The starting design was a 65-residue minibinder set against a strand-rich face of a LytR/AlgR family response regulator transcription factor from Chitinophagaceae. All structures and binding outcomes reported here came from a model, not from measurement.

Target: MIAPNYFIDVAEVPLPAMDSRKNFILIKSEYKLVKAWLDDIIFISAMKDYTQVYINGRNAPITTLQNLKDFEVKLPQHEFIRVHRSFMISLQHIDCIARNEVLIGKHNIPIGDAYREELKKKIAPYL

Starting design: NDEGNLDITEAEFQRVLAFAREFYRENDVDELTLEESSALYKKREPGLSPREARRLVRAFLHRFQ

This is the structural model for those sequences.
Amino acid sequence: MIAPNYFIDVAEVPLPAMDSRKNFILIKSEYKLVKAWLDDIIFISAMKDYTQVYINGRNAPITTLQNLKDFEVKLPQHEFIRVHRSFMISLQHIDCIARNEVLIGKHNIPIGDAYREELKKKIAPYL
Amino acid sequence: NDEGNLDITEAEFQRVLAFAREFYRENDVDELTLEESSALYKKREPGLSPREARRLVRAFLHRFQ
Repeated sequence: MIAPNYFIDVAEVPLPAMDSRKNFILIKSEYKLVKAWLDDIIFISAMKDYTQVYINGRNAPITTLQNLKDFEVKLPQHEFIRVHRSFMISLQHIDCIARNEVLIGKHNIPIGDAYREELKKKIAPYL
Repeated sequence: NDEGNLDITEAEFQRVLAFAREFYRENDVDELTLEESSALYKKREPGLSPREARRLVRAFLHRFQ
């Protein structure tokens, strides 16, 4: 059994300076628009027929027909990164990065081989 | 009265989008029903009938991505 490798707690690294104003996106869910503050989004998971947006402090994710590509356009790339064909994560909510997965709270998010190098580049300044 | 008509111009779409973003930023709400959104948009655009406001908001939601 190989012990997991952990790099750093990325949440301790300051993001680019932002004003006191928070930013949000609007997510289409069940014929409504739902406001999601960027600071509260922890990760986004693509399912076969829909996408789930996981929100810190909520028990259930927001369910939407919008896909990961739509969120890549909407979300700032210095705060969110795609790590797998089915997952996009919030950098500020990463607890640990291991060899093949990212830990966010109780969630283990796999790192796809095609996404590994971009993730390494994104976190390299903080190592 | 063609409430099922989903045609919406780009100008109309952007106007509803701008209203939605402004409203959600200024108010402590997480989501609005179609009826709530339509009534609020009618107040923002008083030249629209209630039916046309609802039609535009519904068409906007259908197209929103």

The binder's first and third helices rested on a hydrophobic patch formed by target Phe24, Leu26 and Leu33. A loop and short strand ran alongside target Lys32 to Lys35, and the C-terminal end made backbone hydrogen bonds to target Lys28, Gln66 and Lys74. Each mutant was compared with its parent, the best design up to that point. Substitutions always refer to the binder.

The first mutant was Arg21Phe/Tyr24Ile/Leu32Ser/Phe60Glu. Binder Tyr24 had covered the patch and hydrogen-bonded to the backbone of target Leu33, Phe60 had leaned on that leucine, and the other two made only glancing contact. The mutant was predicted to bind much worse, with no reliable pose. Losing two rings from the patch may have been responsible.

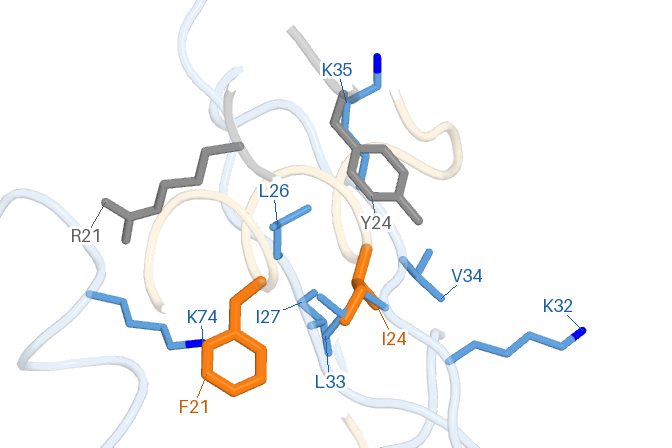
Superposed view of Tyr24Ile and Arg21Phe with target Leu26, Leu33 and Lys35, showing old side chains in gray, new ones in orange and target residues in blue. The close-ups each come from a single predicted structure, whose polar contacts are dashed; the text counts only contacts that most of the models share.

In Arg25Glu/Glu31Arg/Leu61Arg/His62Met, the replaced residues had supplied packing on target Phe24 (Arg25), a salt bridge to target Lys32 (Glu31), packing on target Leu33 (Leu61) and a backbone hydrogen bond to target Lys28 (His62). The modelled interaction got far weaker, and no placement was convincing. Two new arginines on this lysine-rich face plausibly caused repulsion.

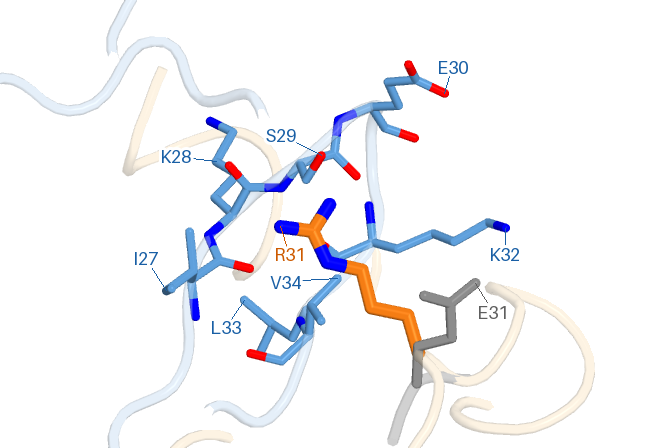
Superposed view of Glu31Arg with target Lys32, Leu33 and Val34.

Arg25Tyr/Leu61Gln/Phe64Asp changed Arg25 and Leu61 again, along with Phe64, which had lain against target Leu26 and Leu33. It was predicted to be strongly deleterious. The binder found no dependable pose, perhaps because polar groups replaced two hydrophobic contacts.

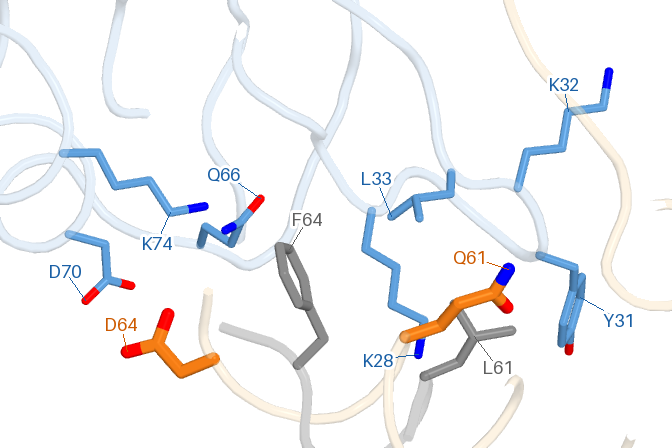
Phe64Asp and Leu61Gln with target Lys28, Leu33 and Gln66.

Phe64Pro altered only that ring on the two target leucines. This mutant was predicted to bind more weakly. Pro64 merely brushed target Lys28, Gln66 and Asp70, and the backbone hydrogen bonds were rearranged, with two to target Lys35 lost. Proline apparently could not replace the ring's packing in this parent.

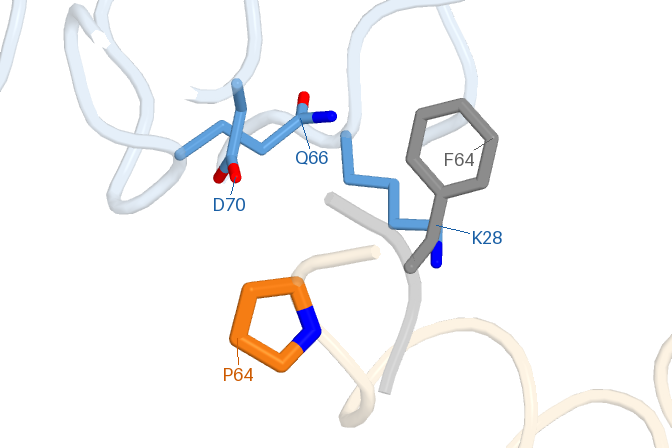
Superposed view of Phe64Pro with target Lys28, Gln66 and Asp70.

Arg21Tyr/His62Arg/Phe64Pro combined the same proline with changes to Arg21, which had grazed target Phe24 and Leu26, and His62, whose backbone had bonded to target Lys28. The modelled interaction got stronger, and this mutant became the parent. In a shifted pose, binder Tyr21 packed on target Phe24, Ile25 and Leu26 and hydrogen-bonded to the Leu26 backbone. Arg62 packed against and hydrogen-bonded to target Tyr31, which binder Arg58 also reached, while binder Leu32 and Leu34 paired backbones with target Leu33 and Tyr31. Since proline alone had been unfavorable, the gain probably required Tyr21, Arg62 or both.

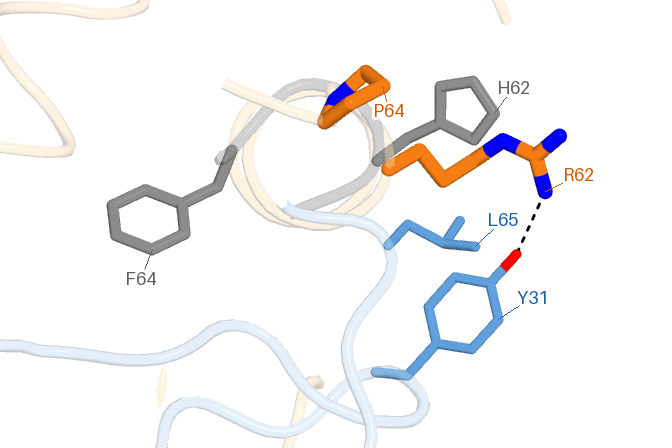
Superposed view of Phe64Pro and His62Arg with target Tyr31 and Leu65.

Pro64Trp replaced a residue that only skimmed target Leu65, Gln66 and Asp70. Predicted binding was much worse. Trp64 packed on target Leu26, Lys28 and Leu33 and hydrogen-bonded to Gln66, but the binder moved, regaining several starting contacts while losing the new backbone pairing and Arg58's contact with target Tyr31. A large ring here seemed to favor the earlier arrangement at the expense of the new one.

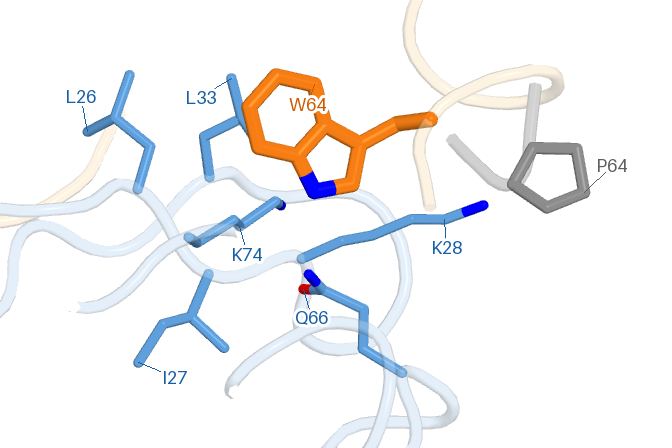
Superposed view of Pro64Trp with target Leu26, Lys28, Leu33 and Gln66.

Ala20Val/Leu32Thr/Arg62Met/Gln65Lys involved two lightly contacting residues, Ala20 and Gln65, together with Leu32, paired with target Leu33, and Arg62, bonded to target Tyr31. The set was predicted to be severely deleterious and gave no credible pose. Methionine cannot reproduce arginine's hydrogen bond, although that was only one possible cause.

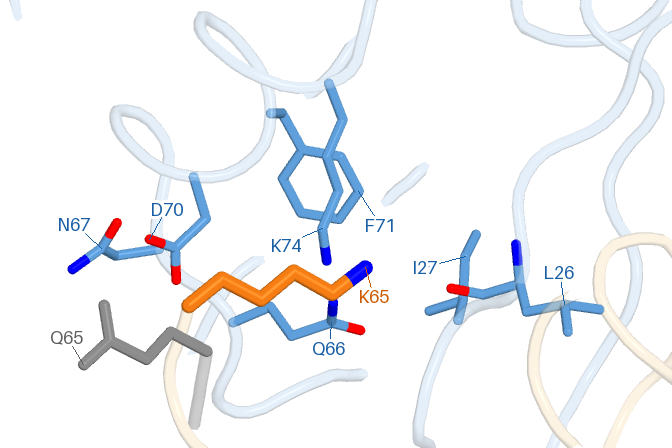
Superposed view of Gln65Lys with target Gln66, Asp70 and Lys74.

Tyr24Phe removed the hydroxyl from a ring that packed on target Phe24, Leu26, Leu33 and Lys35 and hydrogen-bonded to the Leu33 backbone. The mutant was predicted to bind more tightly and was carried forward. The hydrogen bond disappeared, but all the packing remained. Burying a hydroxyl in this hydrophobic site may have cost more than its bond returned.

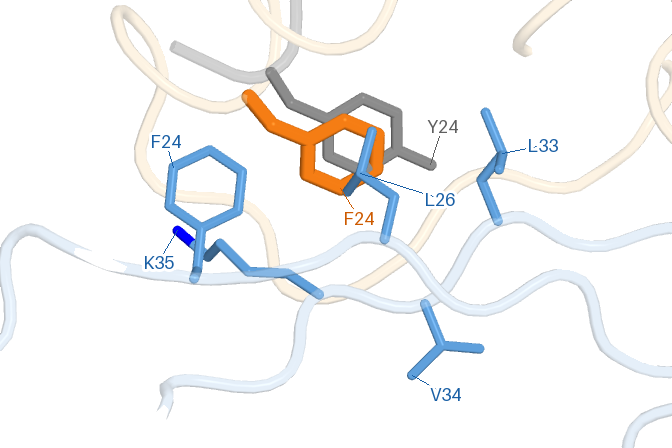
Tyr24Phe with target Phe24, Leu26, Leu33 and Lys35.

Tyr21Trp/Arg25Tyr/Leu32Glu/Leu34Phe changed two helix residues resting on target Phe24 and the two leucines paired with target Leu33 and Tyr31. The modelled interaction became much weaker, leaving no trustworthy pose. Three bulkier rings may have crowded the interface, but their effects could not be separated from that of the new charge.

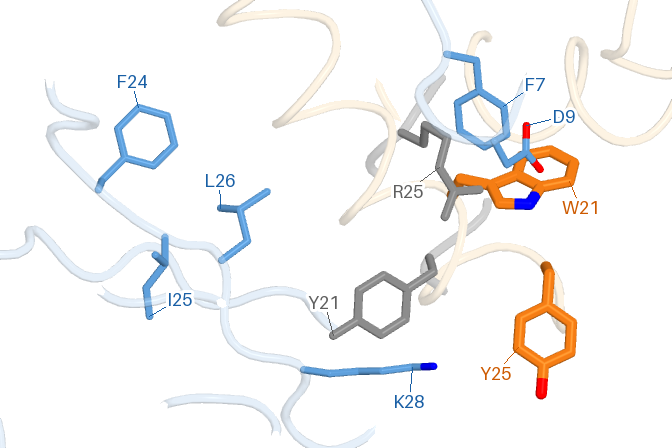
Tyr21Trp and Arg25Tyr with target Phe24, Ile25 and Leu26.

Before Tyr21Met/Glu31Tyr/Gln65Glu, binder Tyr21 had bonded to the backbone of target Leu26, Glu31 had formed its salt bridge with target Lys32, and the Gln65 backbone had bonded to target Gln66. The combination was predicted to be deleterious. All three interactions were lost, as was packing on target Ile25. The new methionine and tyrosine still packed against the target, suggesting that packing alone did not make up for the polar contacts.

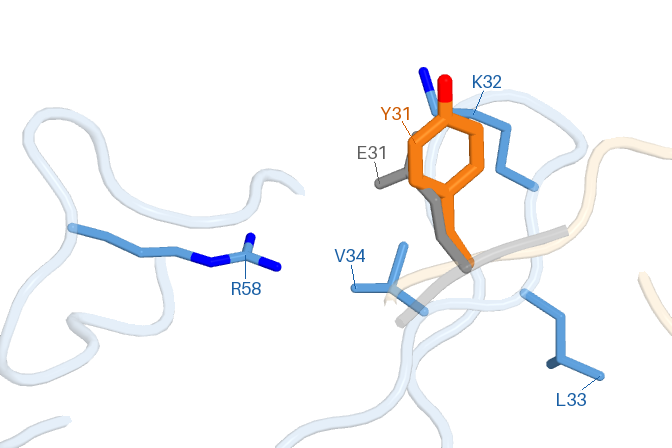
Glu31Tyr with target Lys32 and Val34.

Gln65Asp changed only the terminal residue, whose backbone had bonded to target Gln66. It was predicted to be neutral and was not kept. Asp65 formed salt bridges with target Lys28 and Lys74, but such pairs at an exposed, mobile chain end may add little.

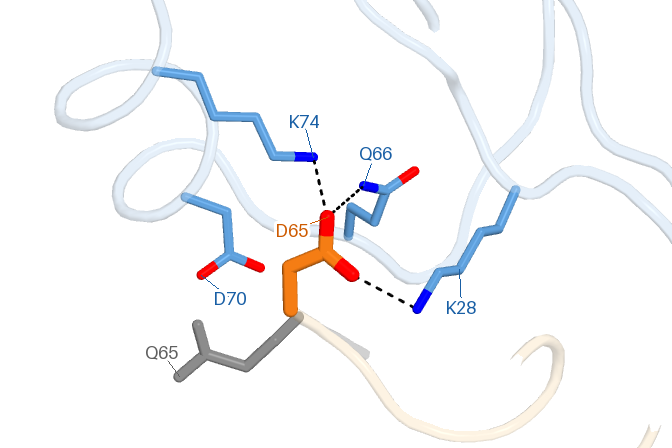
Gln65Asp with target Lys28, Gln66 and Lys74.

Ala20Ser/Phe24Gln/Arg62Gln replaced an alanine at the edge of the patch, the ring covering it and the arginine on target Tyr31. This mutant was predicted to bind far more weakly and could not be placed with confidence. Polar side chains probably suited the hydrophobic patch poorly, and the shorter Gln62 may also have contributed.

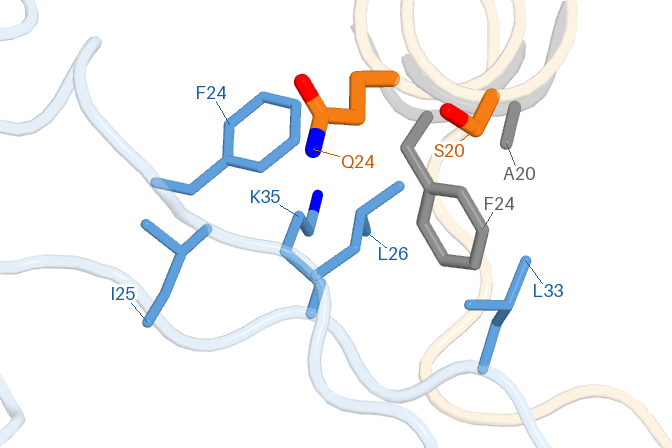
Superposed view of Phe24Gln and Ala20Ser with target Phe24, Leu26 and Leu33.

Leu61Pro exchanged a third-helix residue that sat against target Lys28, Tyr31 and Leu33. The predicted effect was strongly deleterious. Pro61 made no lasting contact, the pose shifted, and binder Phe60 and Arg63 lost their backbone bonds to target Lys28. Proline likely distorted the helix end as well as removing the leucine's packing.

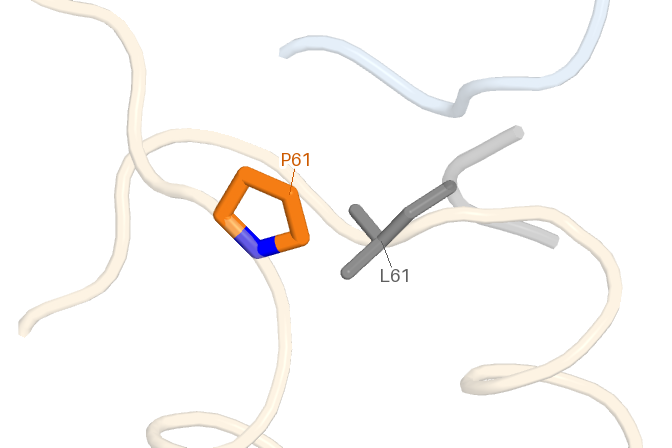
Superposed view of Leu61Pro, with no target residue near enough to be drawn.

In Phe13Leu/Ala20Tyr/Arg63Glu, Phe13 had just reached target Lys28, Ala20 had grazed target Leu26 and Leu33, and the Arg63 backbone had bonded to Lys28. The modelled interaction got considerably weaker. Glu63 kept the backbone bond and Tyr20 packed on target Leu33, but Leu13 lost contact, and binder Tyr21 lost its hydrogen bond and its packing on target Ile25. The large ring at position 20 may have displaced its neighbor.

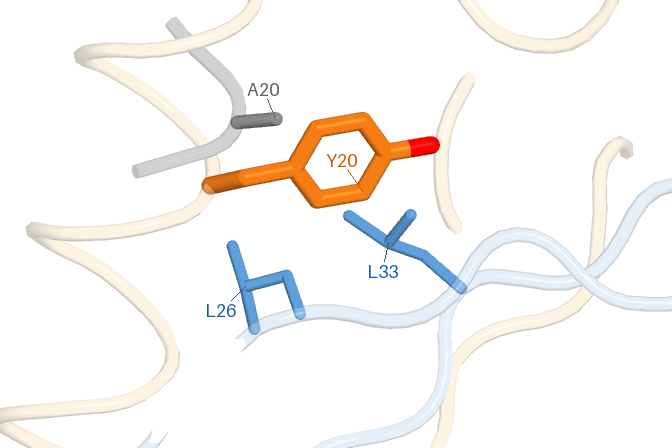
Ala20Tyr with target Leu26 and Leu33.

Asp2Glu/Leu6Asp/Phe13Tyr/Phe23Tyr changed three residues with no persistent target contact, plus Phe13, which lightly touched target Lys28. The set was predicted to be beneficial and gave the next parent. Tyr13 hydrogen-bonded to target Lys28, while the other three stayed off the interface. That bond was a plausible source of the gain, although added negative charge or effects on the fold could also have helped.

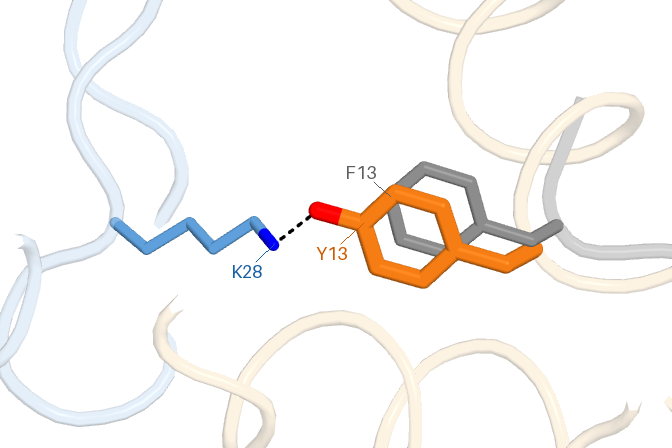
Phe13Tyr with target Lys28.

Phe24Ala/Asp30Phe/Phe60Gln/Gln65His replaced both rings on target Leu33, an aspartate paired with the backbone of target Lys35, and the loosely contacting terminal residue. The mutant was predicted to bind much worse. Phe30 and His65 reached target Arg58 and Asp70, respectively, but neither Ala24 nor Gln60 packed on target Leu33. Peripheral contacts apparently could not offset the loss at the center.

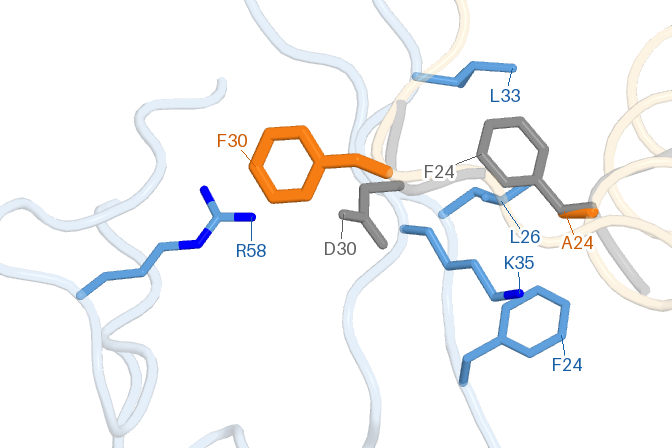
Phe24Ala and Asp30Phe with target Phe24, Leu33, Lys35 and Arg58.

Phe60His altered a ring that packed on target Lys28 and Leu33 and whose backbone bonded to Lys28. Predicted binding was essentially unchanged, and the parent was retained. His60 kept both Lys28 contacts but no longer packed on Leu33, suggesting that this particular contact was dispensable.

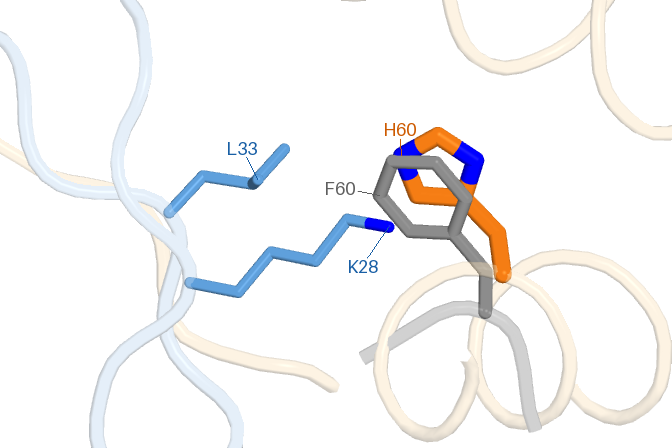
Phe60His with target Lys28 and Leu33.

The best design overall carried Asp2Glu/Leu6Asp/Phe13Tyr/Arg21Tyr/Phe23Tyr/Tyr24Phe/His62Arg/Phe64Pro. It had a confidently modelled interface and was predicted to bind far better than the starting design.

Final design: NEEGNDDITEAEYQRVLAFAYEYFRENDVDELTLEESSALYKKREPGLSPREARRLVRAFLRRPQ

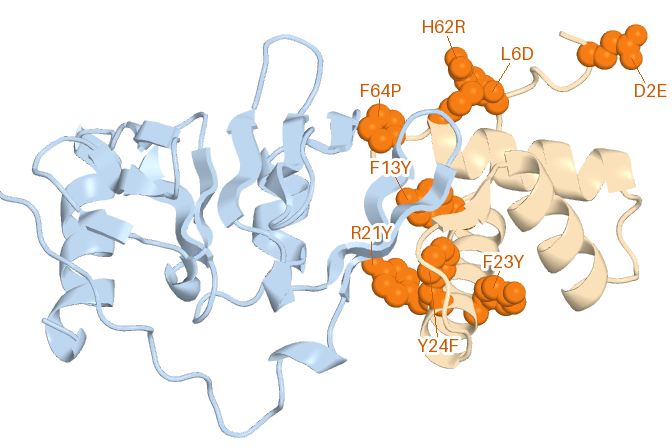
The final complex, with the target in pale blue, the binder in pale orange and side chains that differ from the start as orange spheres.

Overall, the predictions favored a binder that covered target Phe24, Leu26 and Leu33, with phenylalanine at binder position 24 and leucine at 61, the two best supported by single substitutions. Around that core, the favored design placed Tyr21 on the backbone of target Leu26, Arg58 and Arg62 on target Tyr31, Tyr13 on target Lys28 and Glu31 on target Lys32, although none was tested alone. Backbone bonds from binder residues 29, 30, 32 and 34 held the target's edge from Tyr31 to Lys35. Positions 60 and 65 tolerated histidine and aspartate, respectively. The predictions disfavored proline at 61 and, in the shifted pose, tryptophan in place of Pro64. Less directly, they argued against small or polar residues at 24, bulk at 20 and positive charge at 31 or 61.